The target is the C-terminal domain of a transcriptional coactivator p15 (PC4) family protein from the Terrabacteria group. PC4-family proteins are best known for binding single-stranded DNA.

Target sequence: MSEIKFEKLEHIATLAETSGGYTLEVNLVSWNDKEAKVDIRRWDPQGNPKKGIALSTTEALEAAEAILQKVNF

The site combines one face of the target's helix, from Thr57 to Lys70, with neighbouring β-strands and the chain end at Val71 to Phe73. Much of it is greasy: Leu61, Ala64, Ile67 and Leu68 on the helix, and Ile12, Ala13, Leu15, Val26 and Ile40 on the strands. Acidic residues, including Glu10, Glu62 and Glu65, add negative charge around it.

The binder is a 94-residue minibinder made of helices.

Starting sequence: SPPEEVFGLQGDLSKSEILGTAFVILGTLMQAGGASKKDRNKFIRLAQKYANEDVIKELRKIIREAKKKGSDKEIEKFVAKKLIKEIKKLEKMQ

Here is the predicted structure of the unmutated complex.
Amino acid sequence: MSEIKFEKLEHIATLAETSGGYTLEVNLVSWNDKEAKVDIRRWDPQGNPKKGIALSTTEALEAAEAILQKVNF
Amino acid sequence: SPPEEVFGLQGDLSKSEILGTAFVILGTLMQAGGASKKDRNKFIRLAQKYANEDVIKELRKIIREAKKKGSDKEIEKFVAKKLIKEIKKLEKMQ
């Protein structure tokens, strides 16, 4: 029986923090010993991963481009 | 109130905070492409401080060119190479 494993290889930035100690972070995370991905995810005060998304390199590029296009308007 | 209802950074992000998210993503890809942690942090900091219309246009051009590479590794290396050069341009703004 396999379990979901993760390793936060690098903390890149904390984008937001709530009064309850939850954070929104960008990290490099390896899920199930796979190659690390850009991970945008909430974390609880104990460091447990909550809702978020792991992005492929191409998905991360598209997300960055979409944001940059919005601001240029 | 639930954490998601405490806004400022969660639901009502300013243009500066939205731009910051894009710069963090690019910095992450830069590091994945071989740039040092120090250069990643420098890019994010300088981009957040000195971004203007011309800087944003240049970053969008870099992204468009990066998408043409044949693999994730080549994309990441290209992003790292170009953003290290962007640091030098940003440093000249101050």

In the starting model, binder helix 2 supplies the core, with Val24, Ile25 and Leu29 against strands and helix. Binder Lys37 and Arg40 form salt bridges with target Glu10, while helices 4 and 5 flank the target's helix. Every structure and every outcome here is computed, taken from a structure prediction model's scoring of the interface; none is measured, and whether any design really binds is unknown. Each design is compared with the parent sequence, the best found so far.

The first design carries p.Pro3Gln, near the start of binder helix 1. Its predicted binding is about level with the parent's, so the parent sequence stays. Pro3 only grazes target Thr18 and Tyr22, and Gln3 has no lasting contact with the target. Little is there to lose, which may be why little changes.

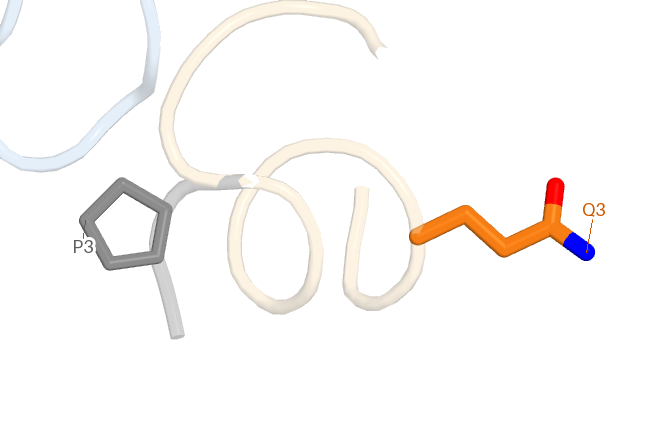
Close-up of p.Pro3Gln, with the old side chain in gray and the new one in orange; no target residue is close enough to be drawn. These views use one predicted model apiece and draw its polar contacts as dashes; only those that persist from model to model count as bonds in the text.

The next design combines p.Leu9Met in helix 1, p.Gln31Lys in helix 2 and p.Asp72Tyr in helix 5. It is predicted to weaken binding, and the parent sequence is kept. Leu9 rests on target Ala16, whereas Met9 makes only light contacts with Thr18, Tyr22 and Arg42. The other two positions gain: Lys31 forms a salt bridge with Glu10, and Tyr72 reaches Ser56 and Thr58 as well as Thr57. The loss at position 9 may outweigh these gains, but the three effects cannot be separated.

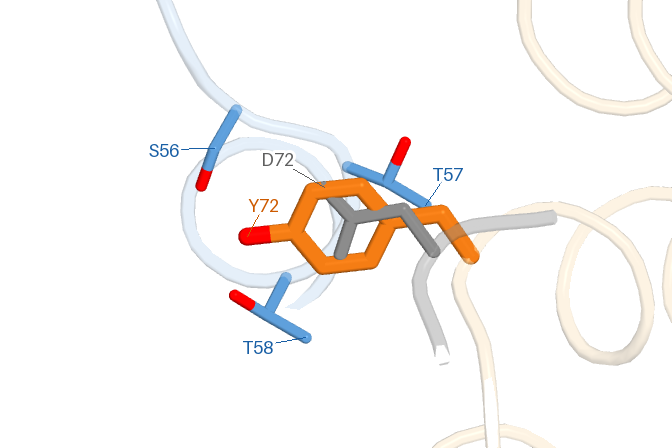
Close-up of p.Asp72Tyr with target Ser56, Thr57 and Thr58.

Another triple change joins p.Ile56Thr and p.Lys57Arg in helix 4 with p.Glu76Asp in helix 5. Predicted binding is essentially unchanged, and none of the three is carried forward. Thr56 keeps Ile56's contact with target Leu68 and adds Phe73; residue 57 has no lasting target contact in either form. Asp76, one carbon shorter than Glu76, loses the hydrogen bond to Thr57. Elsewhere, binder Phe23 and Leu59 gain contact with Leu68 while Leu29 loses Thr57, so gains and losses may roughly cancel.

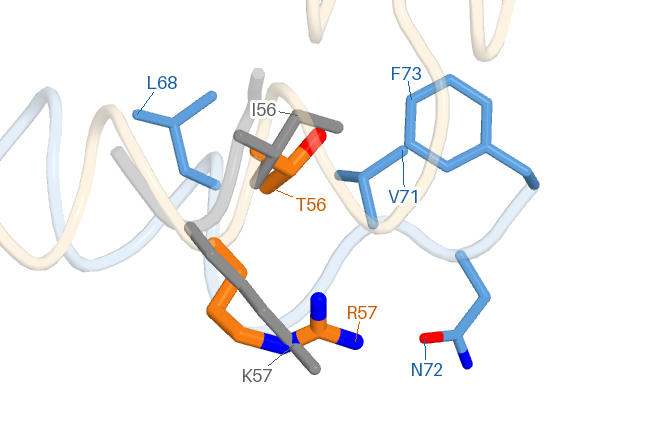
Close-up of p.Ile56Thr and p.Lys57Arg with target Leu68, Val71, Asn72 and Phe73.

Position 3 is changed again, this time by p.Pro3Ala. The design is predicted to strengthen binding by a large margin, and Ala3 enters the parent sequence. Ala3 itself only brushes target Glu62, Ala63 and Ala66. The clearer gains are in its neighbours: binder Pro2 now lies on Glu59, Glu5 on Ile53 and Val6 on Ile40. A small, nonpolar side chain may let this end of the binder settle closer, where the larger, polar Gln3 does not, though the contacts do not prove it.

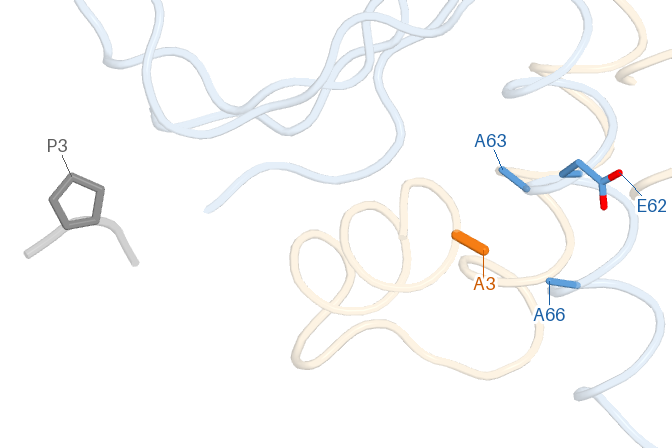
Close-up of p.Pro3Ala, with the old binder laid onto the new pose, and target Glu62, Ala63 and Ala66.

On this new parent comes p.Ile56Val, in helix 4. Predicted binding is about the same, and Ile56 remains. Val56 keeps the contact with target Leu68 but gives up the one with Phe73. Valine is only slightly smaller and just as nonpolar, which probably explains the small effect.

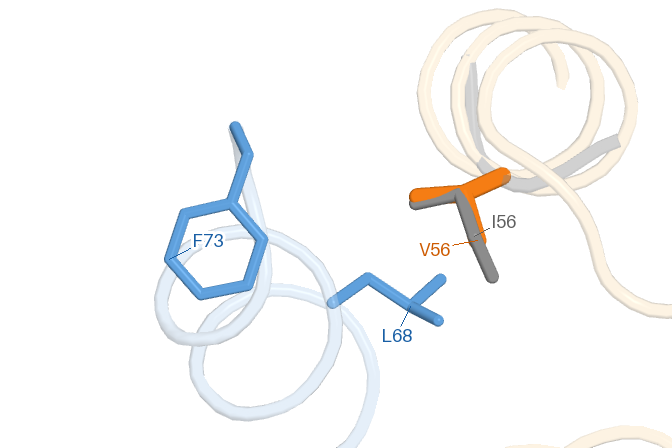
Close-up of p.Ile56Val with target Leu68 and Phe73.

In helix 2, p.Glu17Leu replaces an acidic side chain with a greasy one. Binding is predicted to be weaker, and Glu17 is retained. The local contact actually improves, since Glu17 just touches target Leu15 and Leu17 rests firmly on it. Yet the contacts of Pro2, Glu5 and Val6 that arrived with Ala3 disappear. Their loss is the likelier reason, though the contacts do not show why a change at position 17 would cause it.

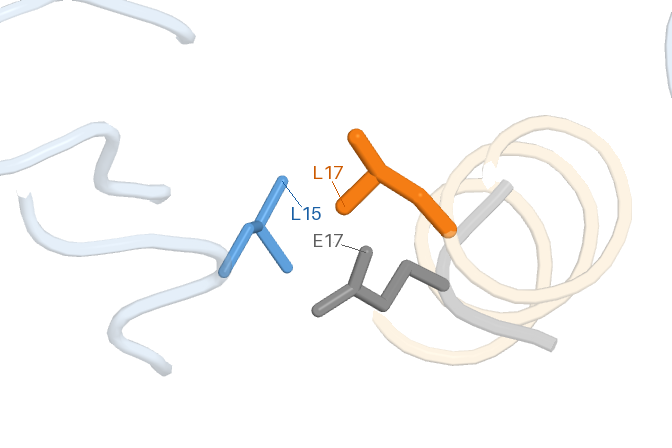
Close-up of p.Glu17Leu with target Leu15.

The change p.Lys15Ala, also in helix 2, shortens a long charged side chain. It leaves predicted binding about where it was, and Lys15 stays. Lys15 lies on target Val71, and its side chain hydrogen-bonds to the backbone of Asn72; Ala15 keeps only a faint touch on Val71. Binder Ile18 gains contact with Ile67, which may make up for some of the loss.

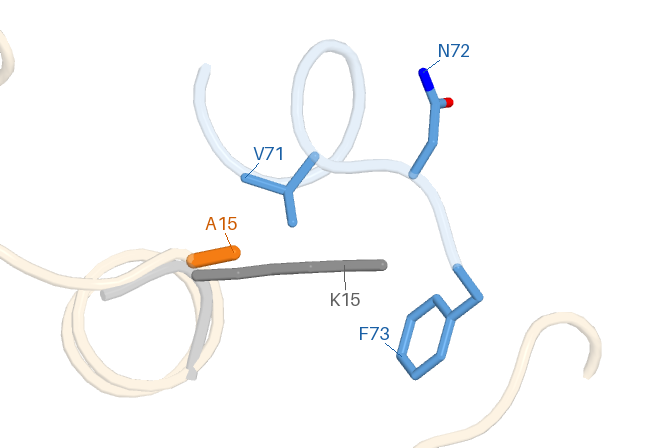
Close-up of p.Lys15Ala with target Val71, Asn72 and Phe73.

Next come p.Glu17Tyr and p.Leu19Glu in helix 2, together with p.Asp72Asn in helix 5. Predicted binding is much weaker, and all three are dropped. Tyr17 gains contact with target Leu15 and Leu24, and Asn72 keeps Asp72's contact with Thr57. Leu19 lies against Val71 and Phe73, but Glu19 keeps only Val71, and a charge suits such greasy neighbours poorly. The Pro2, Glu5 and Val6 contacts vanish too, so the blame cannot be assigned to one change.

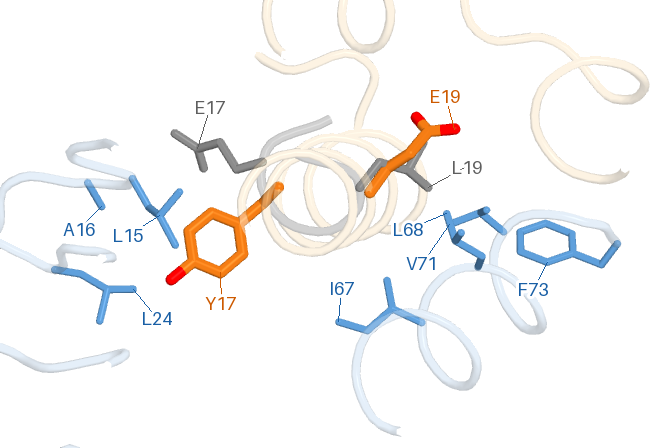
Close-up of p.Leu19Glu and p.Glu17Tyr with target Leu15, Ala16, Leu24, Ile67, Leu68, Val71 and Phe73.

A further triple pairs p.Val24Asp and p.Gln31Lys in helix 2 with p.Lys49Glu in helix 3. The design is predicted to bind far less well, and the parent sequence is unchanged. Val24 sits among target Ile12, Ala13 and Val26; Asp24 loses Ile12 and puts a charge beside nonpolar residues, a plausible main cost. Lys31 swaps a hydrogen bond to Glu10 for a salt bridge, and residue 49 has no lasting target contact before or after. Contacts made by Pro2, Glu5 and Phe7 are lost as well.

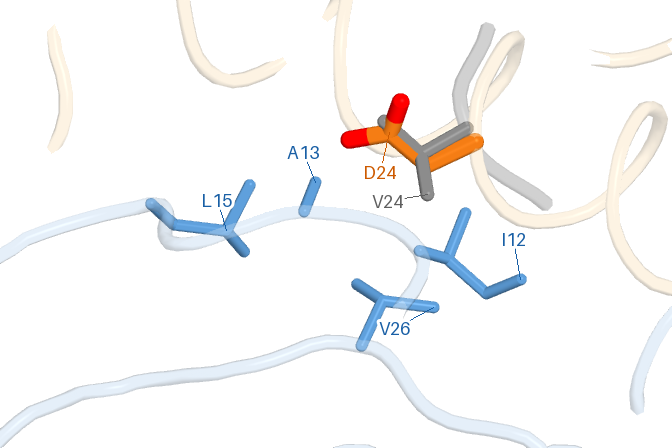
Close-up of p.Val24Asp with target Ile12, Ala13, Leu15 and Val26.

Helix 1 is revisited with p.Leu9Tyr alone. The outcome is weaker predicted binding, so Leu9 is kept. In the current parent, Leu9 lies on target Ile40, Lys51 and Gly52, and its backbone hydrogen-bonds to Arg42. Tyr9 keeps none of this, and the contacts of Pro2, Glu5 and Val6 go with it. The bulkier, more polar tyrosine probably does not fit where leucine does.

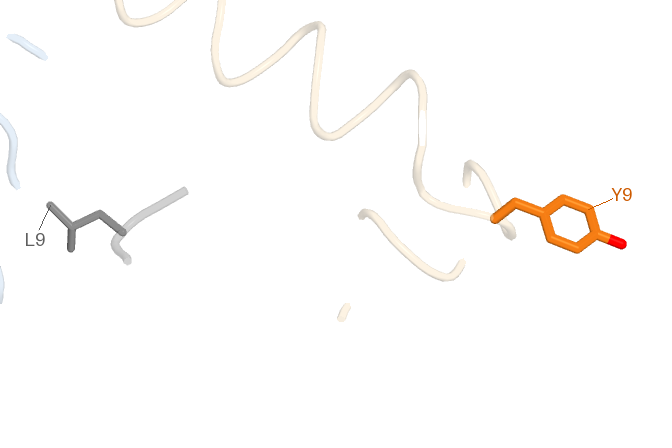
Close-up of p.Leu9Tyr, with the old binder laid onto the new pose; no target residue is close enough to be drawn.

Three changes follow together: p.Gln31Arg in helix 2, p.Ala51Ile in a loop and p.Ile63Asn in helix 4. They are predicted to weaken binding, and none is adopted. Arg31 gains a salt bridge with target Glu10, but Lys37 loses its own to the same residue. Ile51 rests on Phe73, which Ala51 only grazes. Ile63 covers Leu61, Ala64 and Glu65, while Asn63 is left with a hydrogen bond to the backbone of Leu61. Losing that nonpolar contact may matter most, but no single change is isolated.

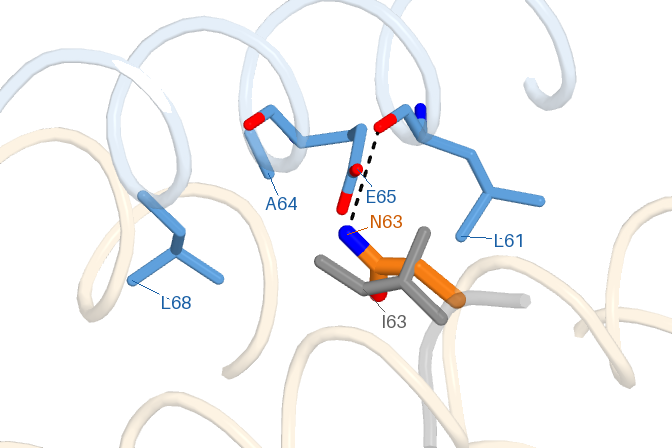
Close-up of p.Ile63Asn with target Leu61, Ala64, Glu65 and Leu68.

Another design sets p.Thr21Ile in helix 2 beside p.Arg40Glu in helix 3 and p.Glu76Arg in helix 5. Predicted binding drops sharply, and the parent sequence stands. Ile21 keeps target Ile67 but loses Leu15. Arg76 keeps Thr57 and adds a salt bridge with Glu35. Arg40's salt bridge with Glu10 is gone, and Glu40 brings a second negative charge to that area, a likely but unproven cause. The Pro2, Glu5 and Val6 contacts are also missing.

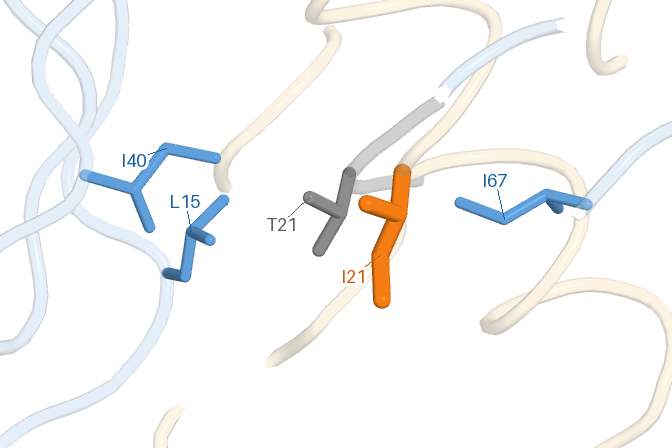
Close-up of p.Thr21Ile with target Leu15, Ile40 and Ile67.

In a loop, p.Asn52Tyr puts a large aromatic ring in place of a small polar side chain. Predicted binding hardly moves, and Asn52 stays. Asn52 only skims target Phe73, and Tyr52 holds no lasting contact at all, so this position seems to contribute little.

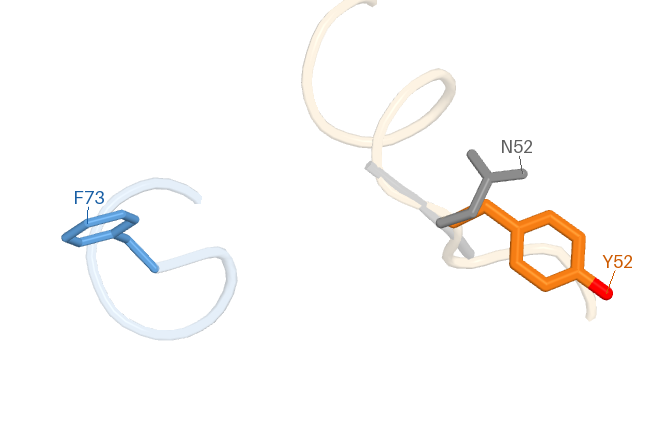
Close-up of p.Asn52Tyr with target Phe73.

The following design has p.Phe7Ser in helix 1 with p.Ala22Ile and p.Gln31Asn in helix 2. It is predicted to bind much more weakly, and its changes are discarded. Phe7 covers target Ala66, Ile67 and Lys70, and the small, polar Ser7 reaches none of them. Ile22 keeps Ala22's contacts with Ala64, Ile67 and Leu68, while Asn31 trades the Glu10 hydrogen bond for light touches. The lost aromatic contact is a reasonable suspect, though the contacts of Pro2, Glu5 and Val6 go too.

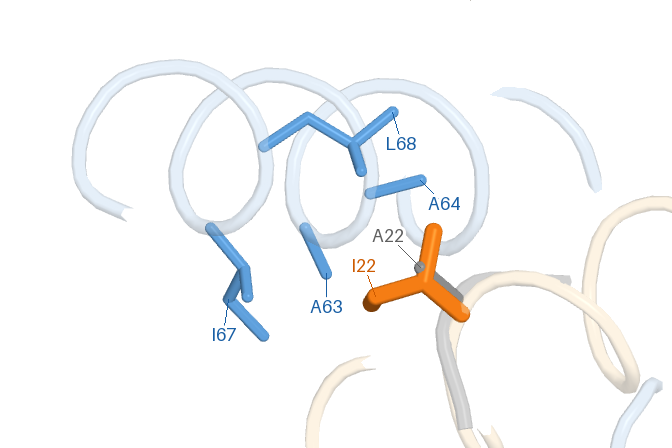
Close-up of p.Ala22Ile with target Ala63, Ala64, Ile67 and Leu68.

Next, p.Gln10Leu in helix 1 is combined with p.Gly20Leu and p.Ala32Lys in helix 2. The design is predicted to strengthen binding, and all three changes join Ala3 in the parent sequence. Leu10 makes only light contacts, with target Leu15, Leu24 and Ile67. Leu20 lies on Leu15, where Gly20 has no lasting contact. Lys32 rests on Leu28, and its side chain hydrogen-bonds to the backbone of Ala36. The added nonpolar and polar contacts plausibly help together; their separate shares are unknown.

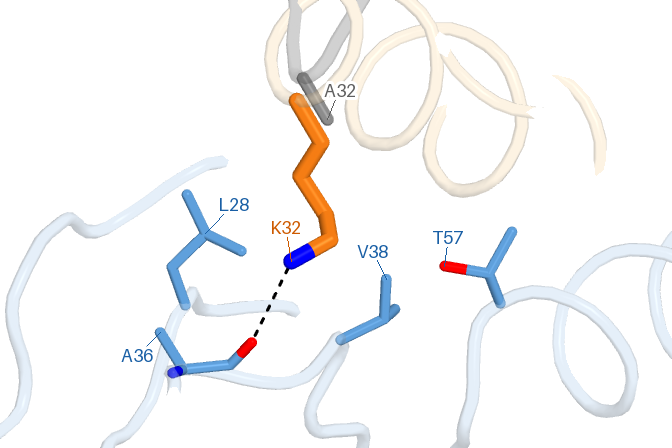
Close-up of p.Ala32Lys with target Leu28, Ala36, Val38 and Thr57.

The charged edge is then altered by p.Lys37Asn and p.Arg40Ile in helix 3, with p.Glu76Asn in helix 5. Predicted binding stays about the same, and the parent keeps its original residues. Both salt bridges with target Glu10 are lost: Asn37 merely touches it, and Ile40 has no lasting target contact. Asn76 still hydrogen-bonds to Thr57. Binder Gln31 now rests on Glu10, and Thr28 on Ile12, which may compensate in part.

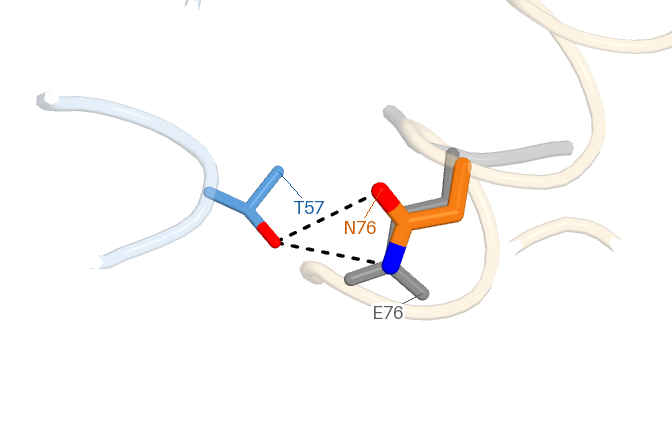
Close-up of p.Glu76Asn with target Thr57.

The change p.Glu17Leu returns, now beside Leu10, Leu20 and Lys32. This time predicted binding is roughly equal to the parent's, and Glu17 remains. Leu17 touches target Leu15 as lightly as Glu17 does, and Lys15 loses its hydrogen bond to the backbone of Asn72. Unlike before, the contacts of Pro2, Glu5 and Val6 hold, which fits the milder result.

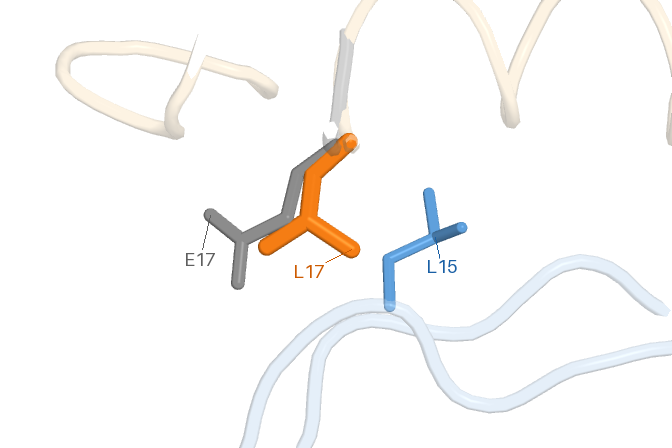
Close-up of p.Glu17Leu in the later parent sequence with target Leu15.

Last is p.Lys37Arg, in helix 3. Predicted binding is again about the same, and Lys37 is kept. Arg37 still lies on target Glu10 and forms the same salt bridge, as expected when one positive side chain replaces another.

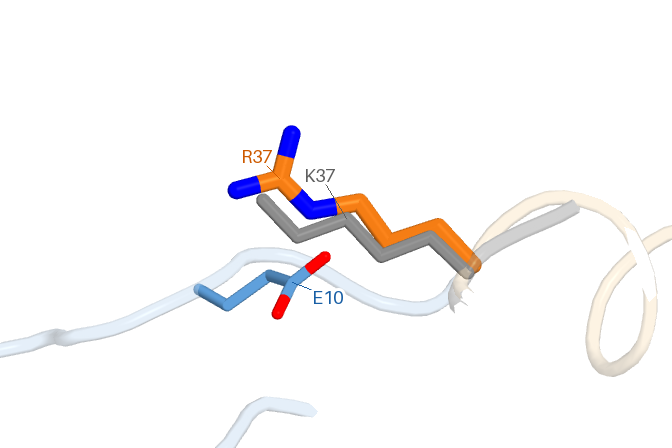
Close-up of p.Lys37Arg with target Glu10.

The best design overall therefore carries p.Pro3Ala, p.Gln10Leu, p.Gly20Leu and p.Ala32Lys, and its predicted binding is far stronger than that of the starting sequence.

Final sequence: SPAEEVFGLLGDLSKSEILLTAFVILGTLMQKGGASKKDRNKFIRLAQKYANEDVIKELRKIIREAKKKGSDKEIEKFVAKKLIKEIKKLEKMQ

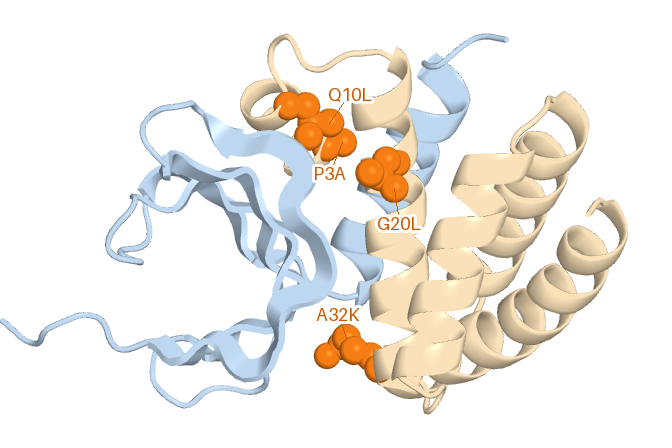
The whole final complex, with the target in pale blue, the binder in pale orange and the side chains that differ from the start as orange spheres.

Taken together, the predictions favor a binder that covers this target's greasy surface with nonpolar side chains and keeps its first helix well seated. Position 3 favors small, nonpolar alanine over proline or glutamine. Position 9 favors leucine: tyrosine alone weakens predicted binding, and methionine does so in company. Phe7, Leu19, Val24 and Ile63 also appear to need nonpolar side chains, because polar or charged replacements occur only in weaker designs, though always alongside other changes. Leu10, Leu20 and Lys32 are favored as a set.

Toward target Glu10, positive charge is reasonable but not clearly essential. Lysine and arginine are interchangeable at position 37, and losing both salt bridges at once costs little in the prediction. Glutamate at position 40 is best avoided, with the caution that it is tested only in a combination. Extra positive charge at position 31 has no support, since it appears only in weaker combinations.

Positions 15, 52 and 56 tolerate the substitutions tried, so they offer room for other needs. Position 17 depends on its surroundings, as the same leucine is unfavorable in one parent and neutral in another. The broader lesson is to judge a change by the whole interface: a better local contact does not help the prediction if contacts elsewhere are lost.